The target is a dodecin family protein from Actinomycetota, and the sequence used may represent one domain of it.

Target sequence: MTNRTYRVTEIVGTSPDGIDQAVRNGIERAGQTLRHIDWFEITQIRGQAKDGAVEHFQVGMKVGFRLEDE

Starting minibinder, 90 residues: DILKFLQKVVVALLLAAGDGASLTLTKIGPNSFLFEVDKDGPLYIKIEAISDDEVKVYVSKDEDNFEDSEIVKISDAQDYFKEVFKKLSQ

Here is the predicted structure of the unmutated complex.
């Protein structure tokens, strides 16, 4: 039985299309370099109104990934 | 779904505040969320989820002092926030 260790890093995902797309964009990009992403936790959301719509969503999140056993 | 809930609230707040407004979700609790909406100075809006379609809304110009609340259906939230912003701009 092996005790697991996790690393946590903070990223910002963005999208004009919504909060869920901003999260998916962030996780997809992080997954290109990180293995075993196990969770995320939203830490901040920013947005701005322009032309009667939401211009951008910016979603800050902590991403937890498991360190591999050596 | 927390992301769909947050999407609805964020859009309602930003569209109610109008062009040039910015929003930051600054504190995230288990079922409570503190928003700062800024167009002509910051306004703080605390949202507590009550059920799938209702929220408890607190509004203040002071992020540390929320006095009264209203229970609002999520489907009515944009119109409710429009009235809030209108009253506080007078």
């Amino acid at each position: 039985m092996t005790n697991r260790t996790y690393r946590v890093t903070e990223i910002v995902g963005t999208s004009p299309d919504g909060i869920d797309q901003a999260v998916r964009n962030g996780i997809e990009r992080a997954g290109q370099t990180l293995r075993h992403i196990d969770w995320f936790e939203i830490t901040q959301i920013r947005g701005q109104a322009k032309d009667g719509a939401v211009e951008h969503f910016q979603v800050g999140m902590k991403v937890g990934f498991r360190l591999e056993d050596e | 779904d927390i992301l769909k809930f947050l999407q609805k609230v964020v859009v309602a707040l930003l569209l109610a505040a109008g062009d040039g407004a910015s929003l930051t979700l600054t504190k995230i609790g288990p079922n409570s969320f503190l928003f700062e909406v800024d167009k002509d100075g910051p306004l703080y809006i605390k949202i507590e989820a009550i059920s799938d379609d209702e929220v408890k809304v607190y509004v203040s110009k002071d992020e540390d002092n929320f006095e009264d609340s209203e229970i609002v259906k999520i489907s009515d939230a944009q119109d409710y926030f429009k009235e809030v912003f209108k009253k506080l701009s007078q």

The site comprises the target strand from Ile42 to Lys50, the following turn and strand as far as Phe57, and a neighboring patch around Ile19 and Asp20. The binder's first strand pairs with the backbone of target Ile45, Gly47 and Ala49, while its first helix covers nearby, mostly hydrophobic side chains. All structures and outcomes are computed predictions, with no laboratory measurement behind them. Each variant is made from, and compared with, the current lead.

## Variant 1

With Leu15→Tyr/Ala21→Val/Leu25→Ile installed, the binder is predicted to be far inferior. The original residues meet target Ala53, Ala49 and Ile45, respectively, but the variant cannot be placed reliably. A bulky ring and two β-branched side chains may fit poorly, although their effects cannot be separated.

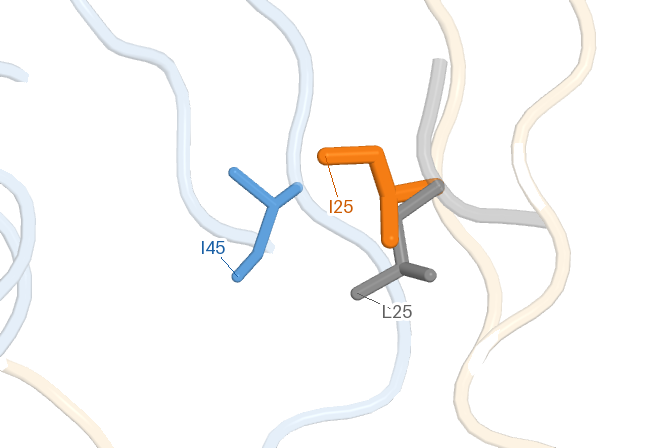
Leu25→Ile beside target Ile45, with the old side chain gray, the new one orange and the target residue blue. Each close-up shows one of several predicted models, with close polar atoms joined by dashes; some don't hold up in repeat predictions, and the text doesn't count them.

## Variant 2

Lys27→Pro is likely an improvement, and it is carried forward. Lysine has no steady target contact, whereas proline rests against target Thr43. Binder Gln7 also gains packing with target Ile19, while binder Ile28 loses target Ile42. Proline may help by restraining the backbone and offering a compact nonpolar surface.

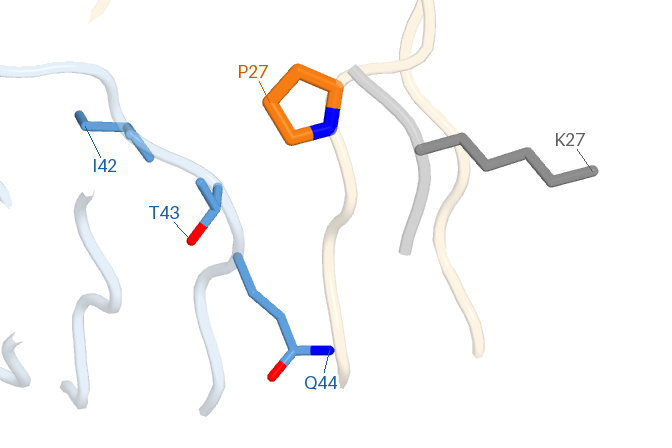
Lys27→Pro with target Ile42, Thr43 and Gln44.

## Variant 3

Predicted binding with Leu14→Phe/Thr24→Lys/Pro27→Ile worsens greatly, and no dependable complex emerges. In the current lead, Leu14 nestles among target Gly47, Gln48, Ala49 and Val54, and Thr24 meets target Gln44 and Arg46. Crowding by phenylalanine, repulsion between lysine and arginine, and loss of the proline are all plausible causes.

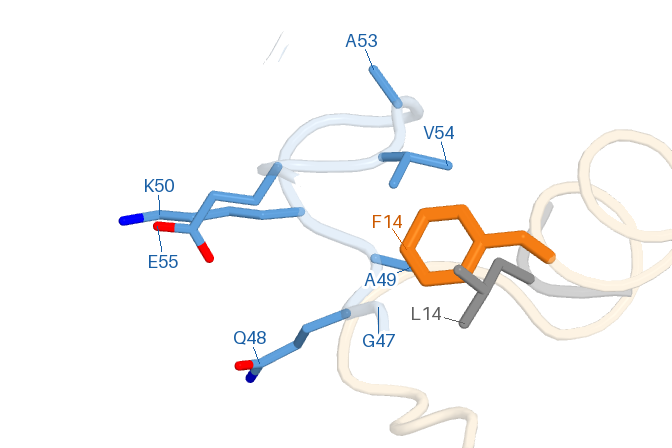
Leu14→Phe, overlaid on the earlier pose, near target Gly47, Gln48, Ala49 and Val54.

## Variant 4

With Lys4→Leu installed, the binder is expected to be about equivalent, and the substitution is not kept. Neither side chain at this helix position holds a steady target contact, which probably explains why exchanging charge for hydrophobicity matters little.

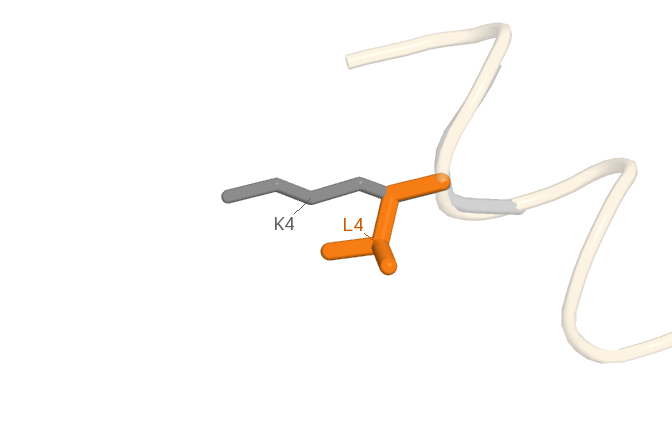
Lys4→Leu, with no target residue near enough to draw.

## Variant 5

Leu3→Thr is likely a setback. This helix position exchanges its contact with target Asp20 for one with Ile19. Threonine is shorter and less favorable in helices, so reduced reach or helix stability may be responsible.

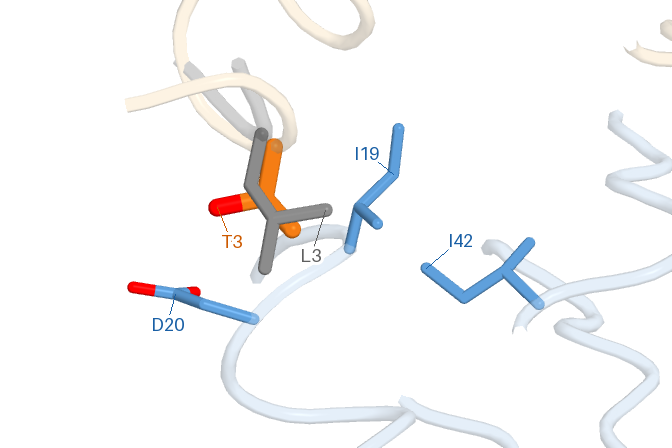
Leu3→Thr with target Ile19, Asp20 and Ile42.

## Variant 6

Modelled binding with Leu3→Tyr/Gly18→Met/Thr26→Gln worsens sharply, leaving the binder's placement uncertain. Beforehand, Leu3 lies against target Asp20, loop residue Gly18 grazes target Ala49, and strand residue Thr26 grazes target Thr43 and Gln44. All three substitutions add bulk that the interface margins may not accommodate.

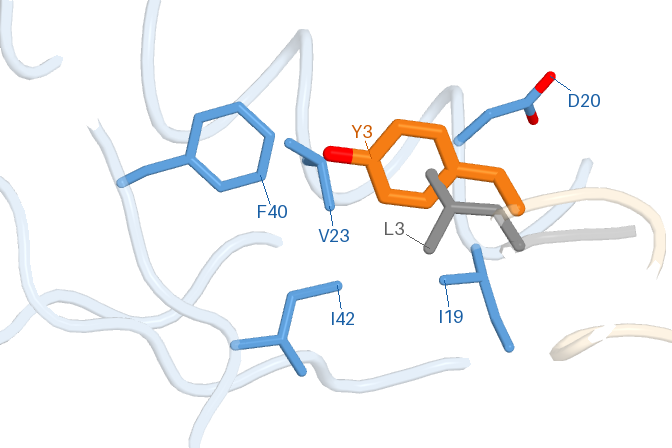
Leu3→Tyr with target Ile19, Asp20, Val23, Phe40 and Ile42.

## Variant 7

With Leu3→Gly/Leu15→Lys/Asp19→Gly installed, the binder is predicted to be much poorer. No reliable pose is found. The substitutions remove the leucines that meet target Asp20 and Ala53, along with the loop aspartate that hydrogen-bonds to the backbone of target Asp51 and Gly52. Both ends of the helix may therefore lose their anchoring.

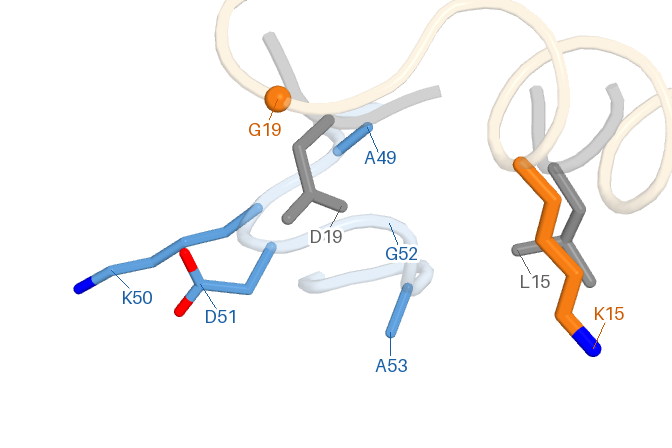
Leu15→Lys/Asp19→Gly beside target Ala49 through Ala53.

## Variant 8

Ala21→Ser is likely a wash and is not retained. Both residues form the same backbone hydrogen bond with target Ala49. Because this strand contact uses the main chain, either small side chain appears acceptable.

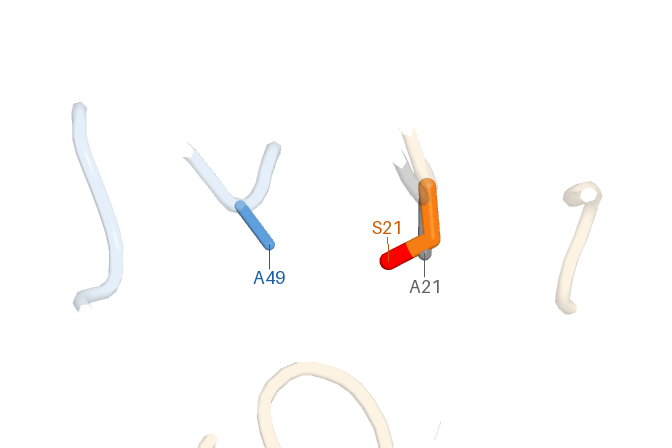
Ala21→Ser with target Ala49.

## Variant 9

Computed binding with Thr24→Val/Leu25→Phe/Pro27→Lys worsens greatly. Val24 keeps target Gln44 but loses Arg46, Lys27 gives up target Thr43, and binder Gln7 loses its packing with target Ile19. Phe25 preserves the interactions with target Ile45 and adds Gln44, while binder Leu6 also reaches Ile45. These gains apparently fail to offset the losses, though no single substitution can be blamed.

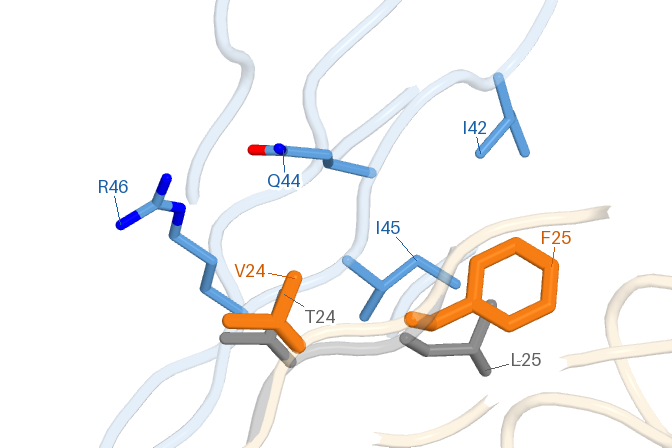
Thr24→Val/Leu25→Phe with target Ile42, Gln44, Ile45 and Arg46.

## Variant 10

With Val10→Ala/Pro27→Lys/Phe66→Tyr installed, the binder is expected to be inferior. Helix residue Val10 lightly touches target Ile19 and Phe57, whereas alanine brushes only Phe57. Position 27 again loses target Thr43, although binder Leu3 gains target Ile42. Loop position 66 has no steady contact in either form. Reversing the favorable substitution of variant 2 could suffice to explain the decline.

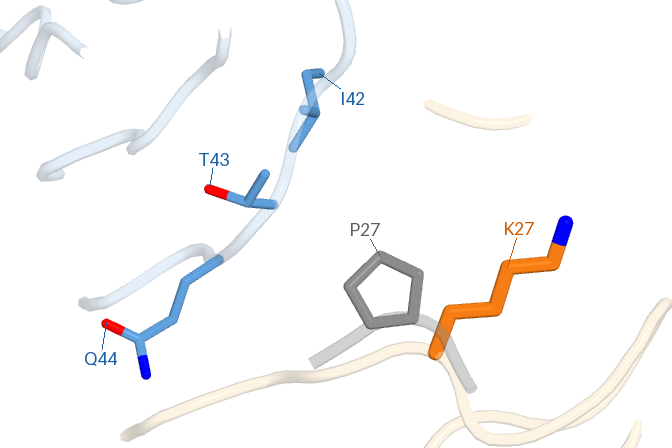
Pro27→Lys with target Ile42, Thr43 and Gln44.

## Variant 11

Leu14→Val/Leu25→Ile/Thr26→Pro is likely a major setback, and the complex is no longer confidently modelled. Valine may underfill the space beside target Ala49 and Val54, isoleucine changes the shape presented to target Ile45, and proline at 26 could distort the adjacent strand pairing. Their contributions are unresolved.

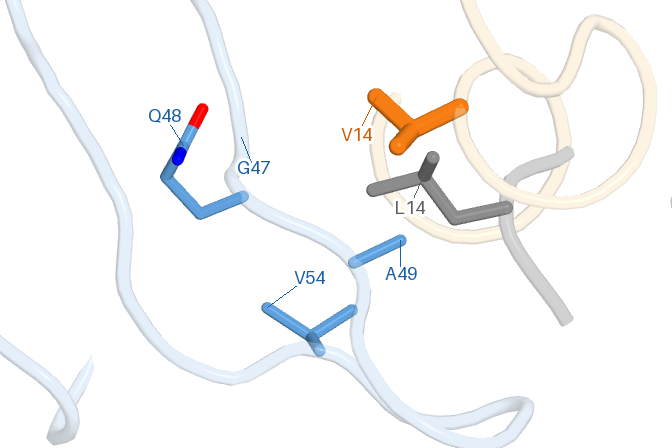
Leu14→Val with target Gly47, Gln48, Ala49 and Val54.

## Variant 12

Predicted binding with Pro27→Gly worsens sharply. The contact with target Thr43 disappears, as does packing between binder Gln7 and target Ile19. Glycine offers neither a side chain nor backbone restraint, supporting the inference that proline contributes through one or both.

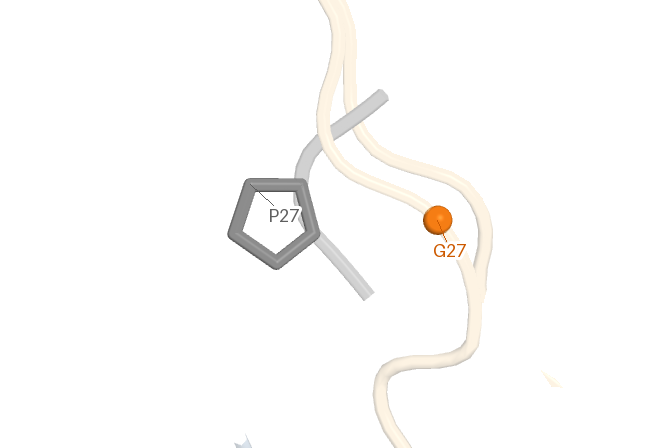
Pro27→Gly, with the old binder overlaid on the new pose and no target residue near enough to draw.

## Variant 13

With Leu13→Ala/Leu25→Met/Asp64→Asn installed, the binder is predicted to be superior, and it becomes the current lead. Met25 keeps leucine's backbone hydrogen bond and packing with target Ile45. Helix position 13 and loop position 64 have no steady target contact before or after.

Elsewhere, binder Leu6 gains target Ile45 and binder Val10 settles against target Ile19, while binder Gln7 loses its Ile19 packing. Flexible methionine and smaller alanine may let the helix seat differently, but the credit belongs to the three substitutions together.

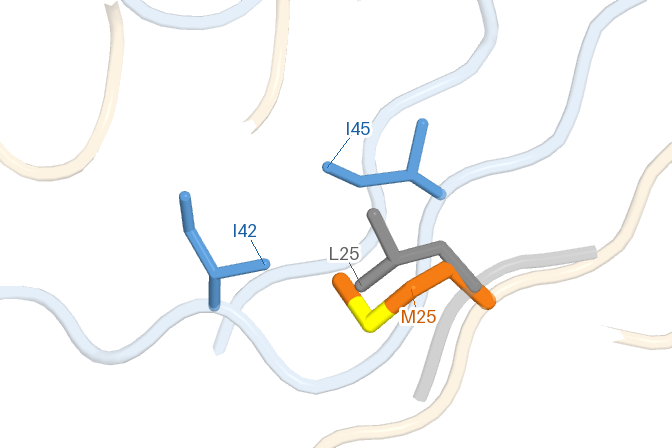
Leu25→Met with target Ile42 and Ile45.

## Variant 14

Asp19→Trp is likely a large setback. The binder's aspartate lies against target Lys50 and Asp51 and hydrogen-bonds to the backbone of Asp51 and Gly52. With tryptophan, no trustworthy pose remains. A bulky indole cannot accept hydrogen bonds as a carboxylate does, suggesting that this fit to the turn outweighs any repulsion from target Asp51.

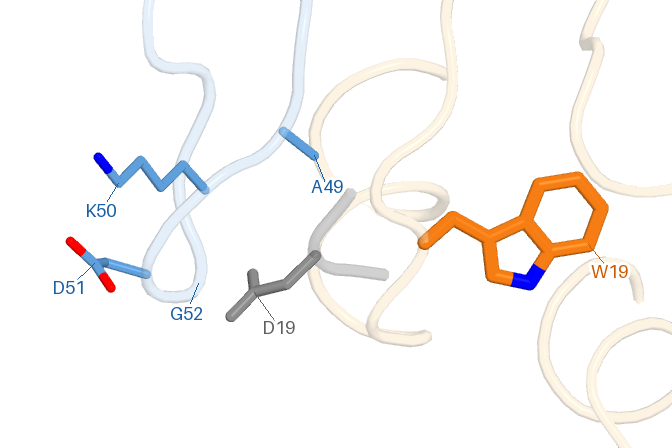
Asp19→Trp, overlaid on the earlier pose, beside target Ala49 through Gly52.

## Variant 15

Modelled binding with Gln7→Phe/Asp19→Trp/Ser22→Asp worsens greatly, with no well-defined complex. Phenylalanine cannot reproduce glutamine's hydrogen bond to the backbone of target Ile19, and aspartate adds charge where serine skims target Gly47 and Gln48. Since Asp19→Trp is severely unfavorable alone, little can be concluded about the other two.

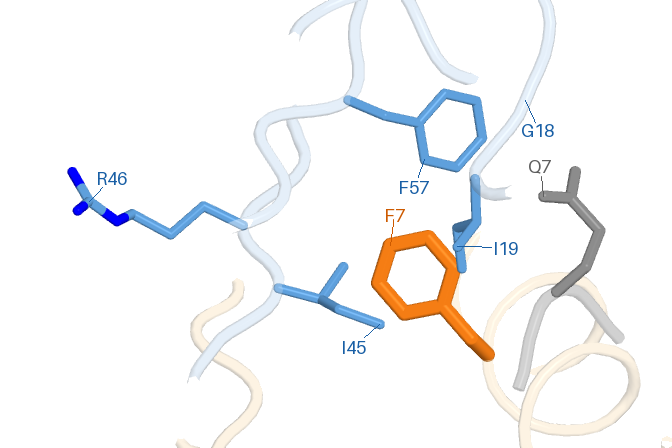
Gln7→Phe, overlaid on the earlier pose, near target Ile19, Ile45 and Phe57.

## Variant 16

With Val11→Ala/Ala21→Phe/Thr24→Ile installed, the binder is expected to be far inferior, and its position is uncertain. Alanine shortens a helix side chain that covers target Val54 and Phe57, phenylalanine adds bulk opposite target Ala49, and isoleucine removes a hydroxyl near target Gln44 and Arg46. Any of these could contribute.

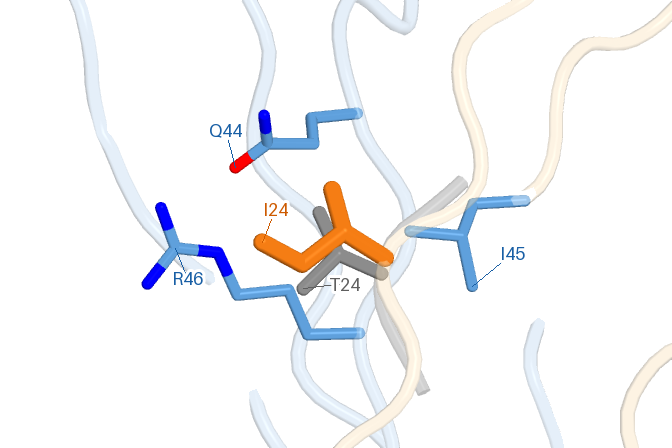
Thr24→Ile with target Gln44, Ile45 and Arg46.

## Variant 17

Leu6→Gln is likely a severe setback. Leucine sits against target Ile45, whereas glutamine only grazes Ile45 and Ile19. Binder Val10 and Pro27 lose their packing with target Ile19 and Thr43, respectively, although binder Gln7 regains Ile19. A polar amide probably suits this hydrophobic patch poorly and unsettles the wider interface.

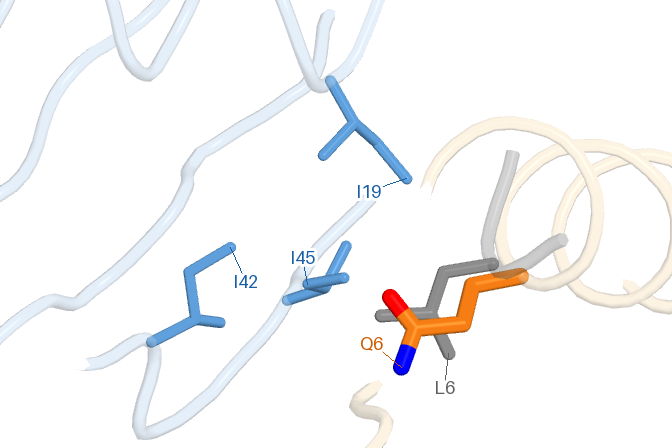
Leu6→Gln with target Ile19, Ile42 and Ile45.

## Final design

The best design is variant 13, which carries Leu13→Ala/Leu25→Met/Lys27→Pro/Asp64→Asn. Its interface is confidently modelled, and it is predicted to bind far better than the starting design.

Final sequence: DILKFLQKVVVAALLAAGDGASLTMTPIGPNSFLFEVDKDGPLYIKIEAISDDEVKVYVSKDENNFEDSEIVKISDAQDYFKEVFKKLSQ

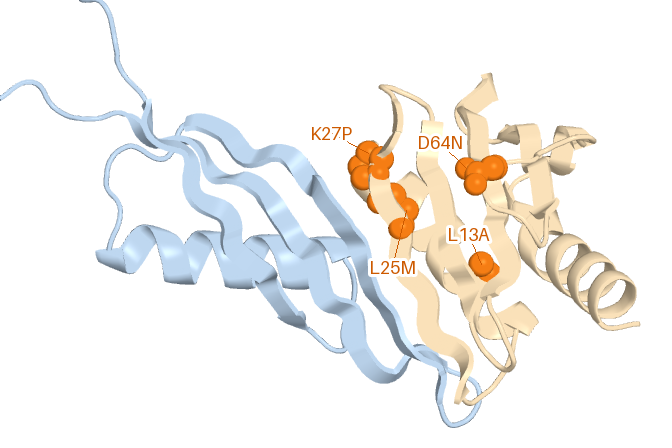
The final complex, with the target pale blue, the binder pale orange and side chains that differ from the start as orange spheres.

## What the target favors

The predictions favor a binder strand whose Gly20, Ala21, Leu23 and Met25 pair with the backbone of target Ala49, Gly47 and Ile45. Position 21 accepts alanine or serine, and proline is the best residue tried at 27, beside target Thr43. Thr24 and Met25 belong to the best design, but neither position is tested alone.

Alongside the strand, the favored helix presents nonpolar Leu6, Val10, Val11, Leu14 and Leu15 to target Ile19, Ile45, Ala49, Ala53, Val54 and Phe57. Single substitutions support leucine at binder positions 3 and 6. Binder Gln7 and Asp19 supply hydrogen bonds to the target backbone, with the more direct evidence for Asp19.

The predictions argue against threonine at binder position 3, a polar amide at 6, tryptophan at 19, and glycine or lysine at 27. They also suggest caution with new aromatic bulk at the interface, since every variant that adds it fares far worse, though usually alongside other substitutions.